The starting design was a nanobody modelled against a carrier domain-containing protein from Streptosporangium, with its CDR3 loop lying across the target's helices and neighbouring loops.

Target sequence (possibly a single domain): MTEPLAIGIAGMISTACEGRLTPEEILGSDISLSALGVTSLAVLRLIDAVEERFDVLLDLGGSAAYLDSFPLLVGHVDATLASRVVVVEIARSR

Starting nanobody: QVQLQESGGGLVQAGSSLRLACAATGSDGIIFGMGWYRQAPGKQRGMVAIIKSSGGTKYADSVKGRFTISRDNAKNTVYLQMNSLKPEDTATYYCHARAMLIGGLSFDFNTYWGQGTQVTVSS

In silico complex, binder last:
């Protein structure tokens, strides 16, 4: 389930914004992160935090529009974790 | 646009060392991450090492303890020191950069790849 992941990511966004948005404000909002006032610099901090916390690499080579949508960001991280688990298991067994 | 120029590849014997360098140039963004990927024939391109602007590093398990990534921020250049090379390290090595683009919409990010440099390790 993505609920604990969503809470964790909302906390990371709040930290990346230096507390200007609370996790509750992020979880309860239907508007984009840029519309909430999340800056590109905060998103750089967020990318670093997510990649470090979950030991993943976010896809920045295609459209980065998912970074502007909290639910799409959560979904992208969730999908990346599922894919990383499979890939890491195969790589380690070889 | 960001351009990546790799150097330092070659043919070496097992147990040898090589140092790869990748210089990033361009006026269109802030580079906040650089690294190295590699691809051997018949395999998928895989991460070797990355270094973030924060200084944090990440390595593939197969190279931990043998390879070291470092960055000269003043030159926007990343280095990969490759020690104790094995035939299994034979691959084309690609520099990779992550950038935030200036003048775009909010959250305007992209990634860039070098042309690749061949590393061949003979037994």
């Amino acid at each position: 389930m993505t609920e604990p992941l969503a809470i964790g990511i909302a906390g990371m966004i709040s930290t990346a914004c230096e507390g200007r948005l609370t996790p509750e404000e992020i979880l309860g909002s239907d508007i984009s992160l840029s519309a909430l006032g999340v800056t590109s610099l905060a998103v750089l901090r967020l990318i670093d935090a997510v990649e470090e916390r979950f030991d993943v690499l976010l896809d920045l080579g295609g459209s980065a529009a998912y970074l502007d949508s909290f639910p799409l960001l959560v979904g992208h991280v969730d999908a990346t974790l599922a894919s990383r688990v499979v890939v890491v298991e195969i790589a380690r067994s070889r | 646009q960001v351009q990546l120029q790799e150097s330092g590849g070659g043919l070496v014997q097992a147990g040898s060392s090589l140092r790869l360098a990748c210089a990033a140039t361009g006026s269109d963004g802030i580079i906040f991450g650089m690294g190295w990927y590699r691809q051997a024939p018949g395999k998928q391109r895989g991460m070797v090492a990355i270094i973030k602007s924060s200084g944090g590093t990440k390595y593939a398990d197969s190279v931990k303890g043998r390879f070291t990534i470092s960055r000269d921020n003043a030159k926007n250049t990343v280095y990969l020191q490759m020690n104790s090379l094995k035939p299994e390290d034979t691959a084309t090595y690609y520099c990779h950069a992550r950038a935030m683009l200036i003048g775009g919409l909010s959250f305007d990010f992209n990634t860039y790849w070098g042309q690749g440099t061949q590393v061949t390790v003979s037994s």

Residues are numbered sequentially along each chain, not by an antibody scheme. All structures and effects on binding came from computation rather than experiment.

In CDR3, Phe107 nestled among target Leu33, Ser34, Val38, Thr39, Ser40, Val43, Leu67 and Asp68, with Phe109 beside it on Val43, Ile47, Ala64 and Leu67. The binder's Lys52, Lys58 and Arg98 paired with acidic target residues. Each candidate added binder mutations to the reference, meaning the best design so far.

The first candidate combined F32L, I50Y, K52D and R98Y. Phe32 had rested on target Leu44 and Leu60, Ile50 had grazed Leu57, and Lys52 and Arg98 had formed salt bridges to Glu51, with Lys52 also reaching Asp48. One would expect this variant to bind far more weakly than the reference. No reliable pose emerged, possibly because two positive charges were removed and a negative one added opposite an acidic patch.

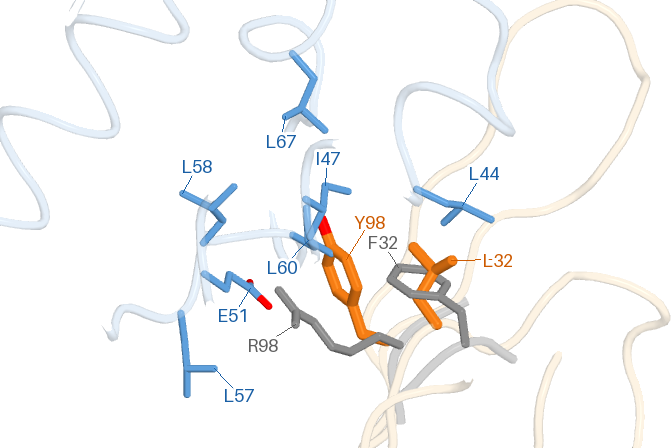
R98Y and F32L overlaid on the earlier pose near target Leu44, Glu51 and Leu60, with old side chains gray, new ones orange and target residues blue. In every panel, a dashed line is a polar contact in that particular model; the text counts only contacts that most of the models share.

Next came F32D, M100N, F109L and T111R. Phe32, Met100 and Phe109 had covered the target's hydrophobic surface around Leu44 and Ile47, while Thr111 met Leu60 and Gly61. Were these adopted, the predicted hold would be much weaker. The binder could not be placed with confidence; charged and polar groups probably suited this greasy surface poorly.

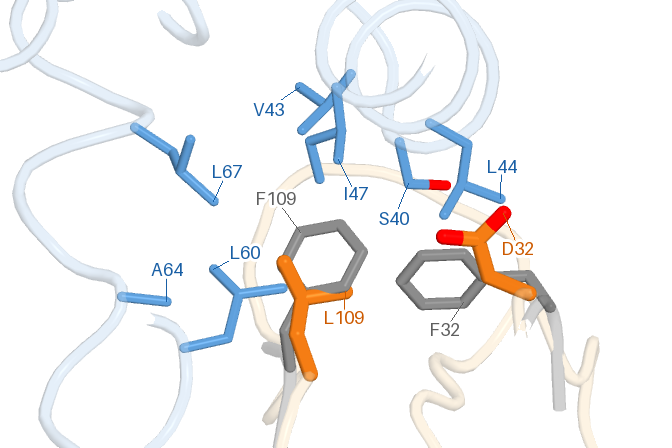
F109L and F32D beside target Val43, Leu44, Ile47 and Leu60.

F107S, F109Y and N110E changed both CDR3 phenylalanines and an asparagine that skimmed target Leu60 and Gly61. The short version: likely worse binding. Tyr109 kept its predecessor's contacts, but Ser107 only brushed Ala64, suggesting that the vacated pocket was the main cost.

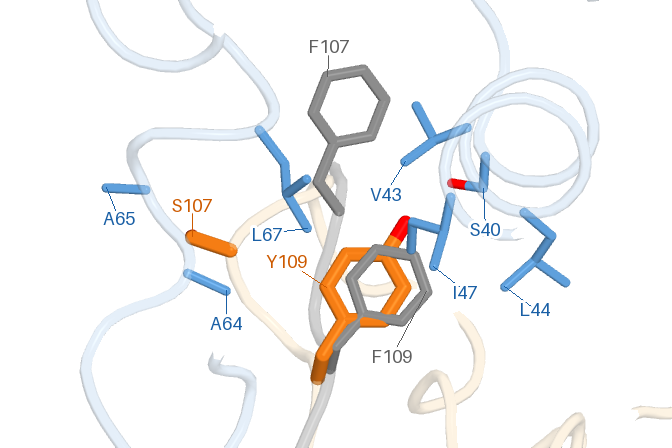
F109Y and F107S with target Val43, Ile47, Ala64 and Leu67.

F32L and T111A shrank two side chains that lay against target Leu60. When they were introduced, predicted binding was greatly weakened. No dependable pose remained. Both replacements were nonpolar, so size and shape may have mattered as well as hydrophobicity.

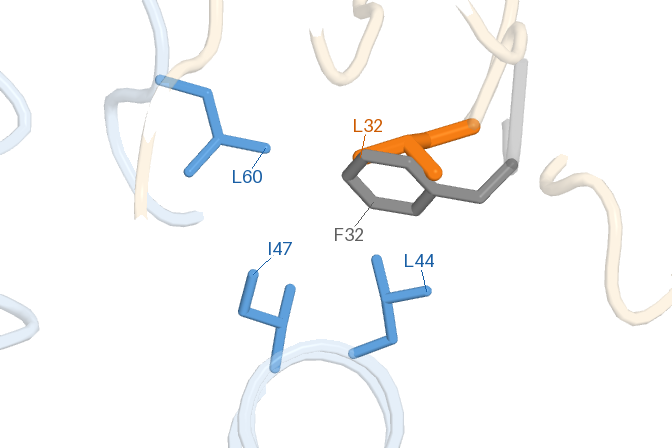
F32L near target Leu44, Ile47 and Leu60.

R98K was paired with F109N. Besides its salt bridge, Arg98 had hydrogen-bonded to the target's Leu58 backbone and leaned on Leu60; Phe109 had covered Val43 and Ile47. One would expect much weaker binding, and the modelled placement was uncertain. Lysine keeps the charge but lacks arginine's broad hydrogen-bonding group, while asparagine offers little nonpolar surface. Either could have been responsible.

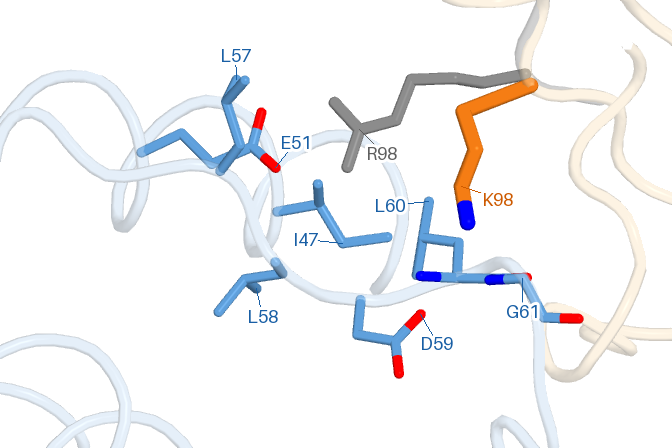
R98K overlaid on the earlier pose near target Glu51, Leu58 and Leu60.

L101D and S106E added acids to CDR3, where Leu101 had no lasting target contact and Ser106 lightly touched Ser34 and Ser40. With these adopted, the target would be held about equally tightly, by prediction. Asp101 stayed clear and Glu106 remained peripheral, which may explain the tolerance, although Lys52 lost its bridge to target Asp48 and Phe107 its contact with Leu33.

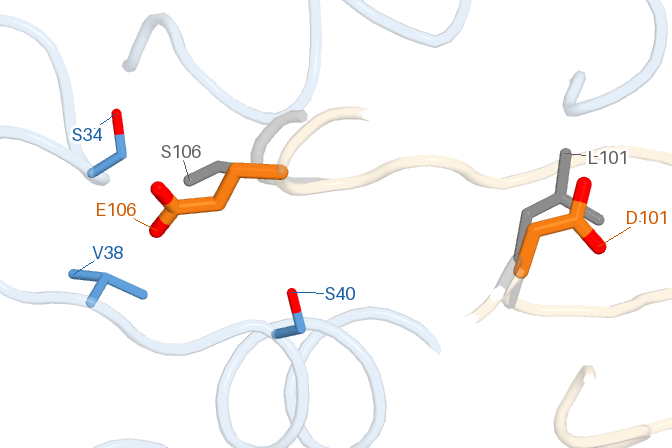
S106E and L101D with target Ser34, Val38 and Ser40.

G29L and I30F in CDR1, with L101N in CDR3, replaced residues that had no consistent contact with the target. In short: likely better binding, and this candidate became the reference. Only Phe30 reached the target, settling on Leu44. Its ring plausibly extended the hydrophobic interface, though it was not tested alone.

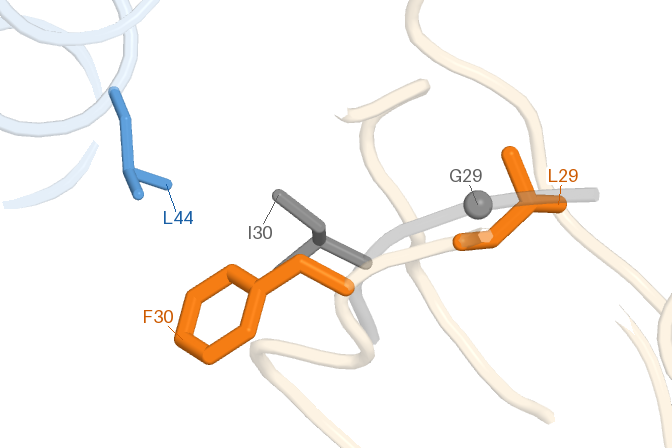
I30F and G29L with target Leu44.

K52R, R98Y and F107Y altered the binder's salt bridges to Asp48 and Glu51 and the ring beside Val38. Once they were introduced, predicted binding fell sharply. There was no trustworthy pose to inspect, but tyrosine could not have reproduced Arg98's charge pairing.

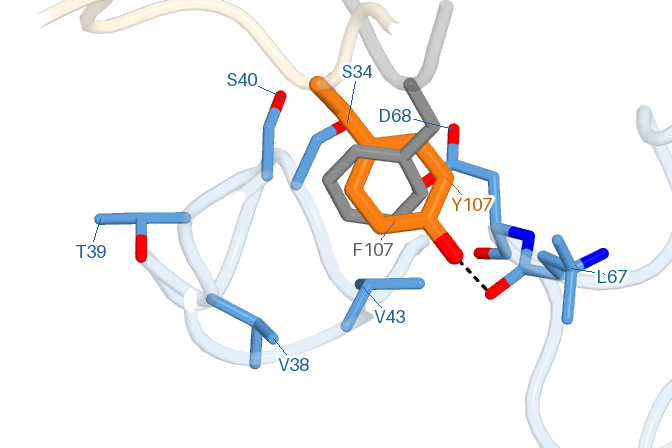
F107Y among target Ser34, Val38, Val43 and Leu67.

T57I changed a CDR2 residue without steady target contact, and N110S a CDR3 residue just touching Leu60. One would expect this variant to bind more tightly than the reference, and both mutations were carried forward. Ile57 still made no regular contact and Ser110 still grazed Leu60, so the contacts did not explain the gain.

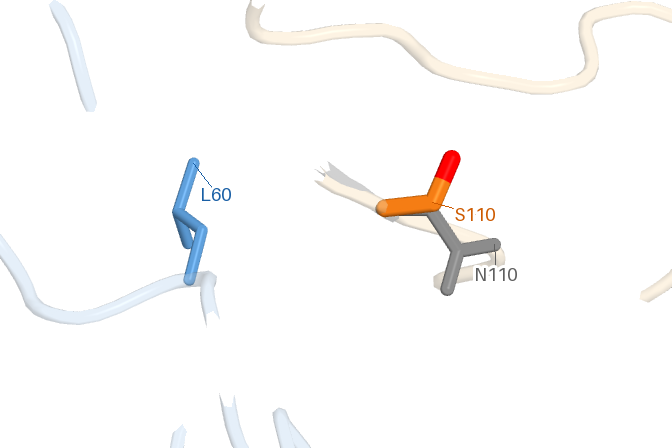
N110S next to target Leu60.

I50F, K52Y and F107Y followed. Ile50 had been sitting on target Leu57, Lys52 bridging Asp48 and Glu51, and Phe107 filling its pocket. Were these adopted, the modelled grip would be far weaker. Phe50 left Leu57, and Tyr52 lay against Asp48, Glu51 and Glu52 with no charge to offer. Tyr107 hydrogen-bonded to the Ser34 and Val38 backbones but lost Leu33 and Thr39. The new bonds apparently could not offset the lost salt bridges and packing.

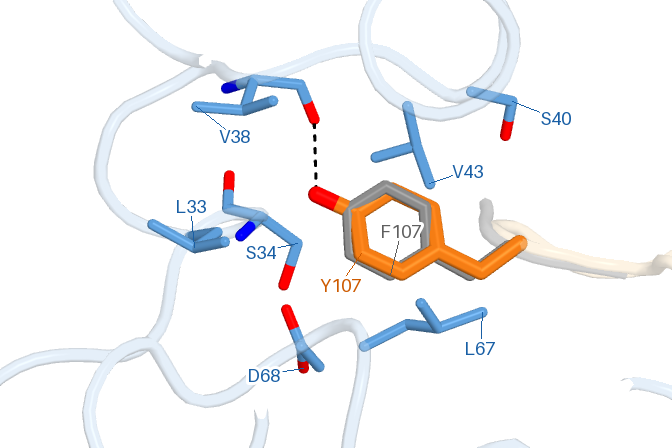
F107Y with target Leu33, Ser34, Val38 and Leu67.

R98N, F107Y, F109L and T111I replaced the CDR3 residues facing target Glu51, Val38, Ile47 and Gly61, respectively. The short version: likely much worse binding. Asn98 lost the salt bridge and backbone bond, and Leu109 left Val43 and Ile47 for Leu60 and Ala64, though it kept Leu67. Tyr107 again bonded to the backbone, and Ile111 kept the old contacts. The shorter side chains at 98 and 109 were the likeliest causes.

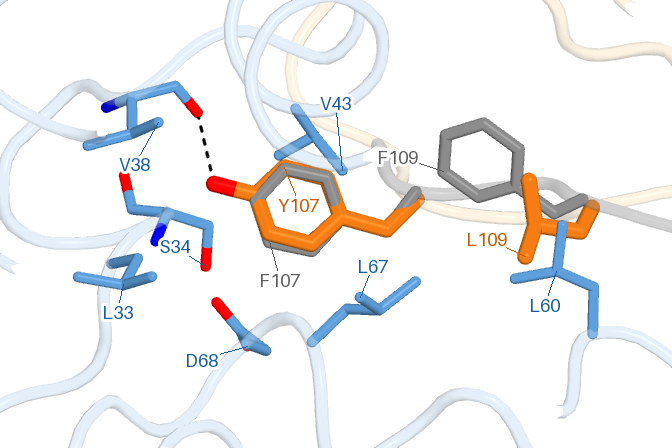
F107Y and F109L near target Val38, Val43, Leu60 and Leu67.

F109Q and S110A changed the ring on target Val43, Ile47 and Leu67 and its neighbour at the edge of Leu60. On their introduction, computed binding weakened greatly. Gln109 made no stable contact, Ala110 only skimmed Leu60 and Ala64, and Phe107 slipped off Leu33 and Ser34. This suggested that Phe109 both covered hydrophobic surface and helped position the loop.

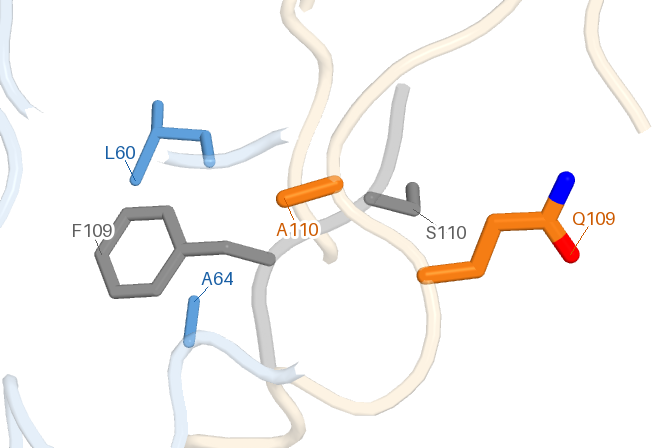
F109Q and S110A near target Leu60 and Ala64, with the old binder overlaid on the new pose.

K52D, R98L and F109H replaced both binder partners of target Glu51 and the ring on Ile47. One would expect far weaker binding than with the reference. No convincing pose was found. Aspartate would probably repel the acidic patch, leucine cannot form a salt bridge, and histidine is more polar than phenylalanine.

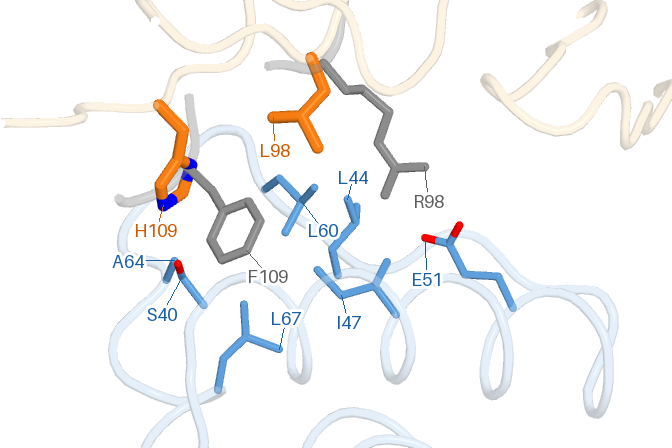
F109H and R98L overlaid on the earlier pose near target Ile47, Glu51 and Leu60.

F30V and S110F removed the ring on target Leu44 and added one where serine had grazed Leu60. With these adopted, the target would be expected to be held more weakly. Val30 lost Leu44, while Phe110 made no more than glancing contact with Leu60. This supported the idea that position 30 needed a side chain large enough to reach the helix.

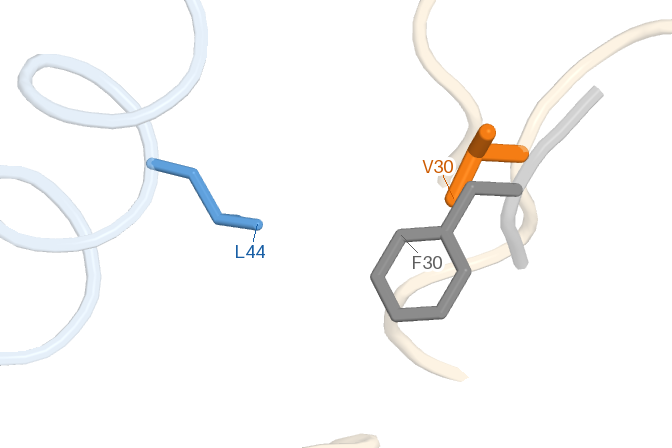
F30V beside target Leu44.

D28S, M100V, I102L and S106E came together. Asp28 and Ile102 had no persistent target contact, Met100 lay on Ser40 and Leu44, and Ser106 brushed Ser40. In brief: likely better binding, making this the new reference. Val100 withdrew from Leu44, which Phe109 now touched. Leu102 settled against Ser40 and Leu41, and Glu106 hydrogen-bonded to Ser40 through its backbone. Better seating of the loop may have explained the gain, since S106E had brought no evident benefit alongside L101D.

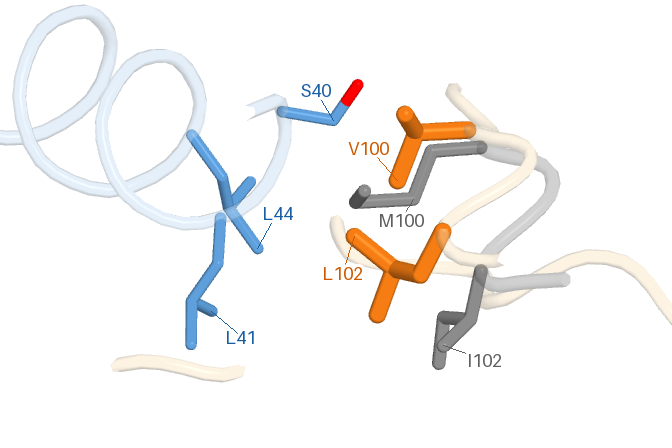
M100V and I102L with target Ser40, Leu41 and Leu44.

G104S, L105P, F107P and T111A reshaped CDR3. Gly104 had grazed target Ser40, Leu105 had lacked steady contact, Phe107 had filled its pocket, and Thr111 had met Leu60 and Gly61. When they were introduced, predicted binding was weakened. Ser104 and Ala111 gained backbone hydrogen bonds to Ser40 and Leu60, respectively, but Pro107 retained only Leu67 and Asp68. Losing the ring probably outweighed those bonds, and the prolines may have constrained the loop.

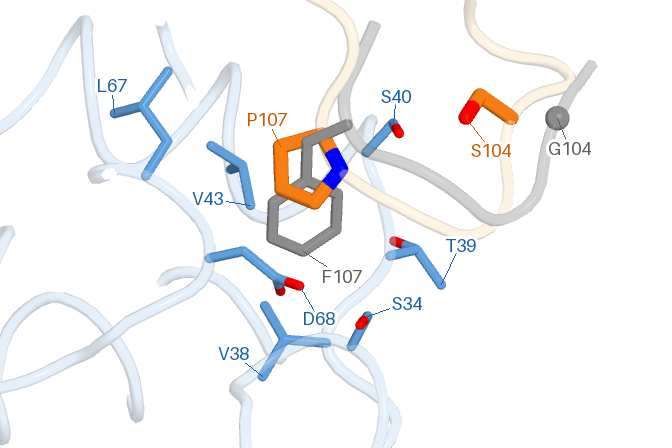
F107P and G104S near target Val38, Ser40, Leu67 and Asp68.

F32M, G56L, G104Y and F107Y altered the ring on target Leu44 and Leu60, glycines skimming Glu52 and Ser40, and the pocket phenylalanine. One would expect weaker binding than with the reference. Met32 added Ile47 and Leu56 leaned on Glu52, but Tyr107 again traded Leu33 and Thr39 for backbone bonds. Hydrogen bonds from binder Ser54 to Asp48 and Glu106 to Ser40 also disappeared, perhaps because the bulkier residues displaced the loops.

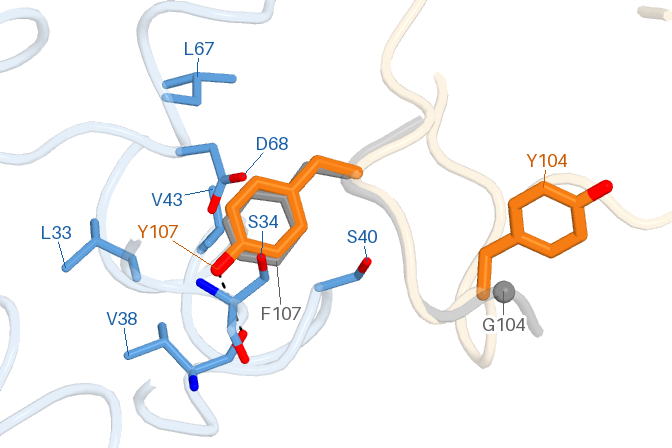
F107Y and G104Y with target Leu33, Ser34, Val38 and Ser40.

The best design overall carried D28S, G29L, I30F, T57I, M100V, L101N, I102L, S106E and N110S. It had a confidently modelled interface and was predicted to bind far better than the start.

Final nanobody: QVQLQESGGGLVQAGSSLRLACAATGSSLFIFGMGWYRQAPGKQRGMVAIIKSSGGIKYADSVKGRFTISRDNAKNTVYLQMNSLKPEDTATYYCHARAVNLGGLEFDFSTYWGQGTQVTVSS

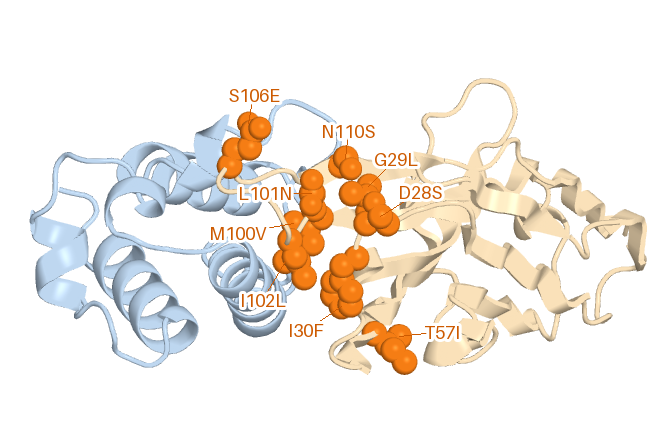
The final complex, with the target pale blue, the binder pale orange and side chains that differ from the start as orange spheres.

The predictions favored phenylalanine at binder positions 107 and 109, filling the pocket by target Val38 and covering Val43, Ile47 and Leu67. Phe30 and Phe32 suited Leu44, Leu102 suited Leu41, and Ile50 and Thr111 fitted against Leu57 and Leu60, respectively. The target's acidic edge called for positive side chains, with Lys52 and Arg98 at Glu51 and Lys58 at Asp55, plus a hydrogen bond from Ser54 to Asp48.

Every candidate that changed Phe32, Lys52, Arg98, Phe107 or Phe109 was predicted to bind worse, although those mutations always came with others. The predictions therefore favored keeping this core and refining its margins, while avoiding acids opposite Asp48 and Glu51, small or polar replacements for the rings, and even tyrosine at 107.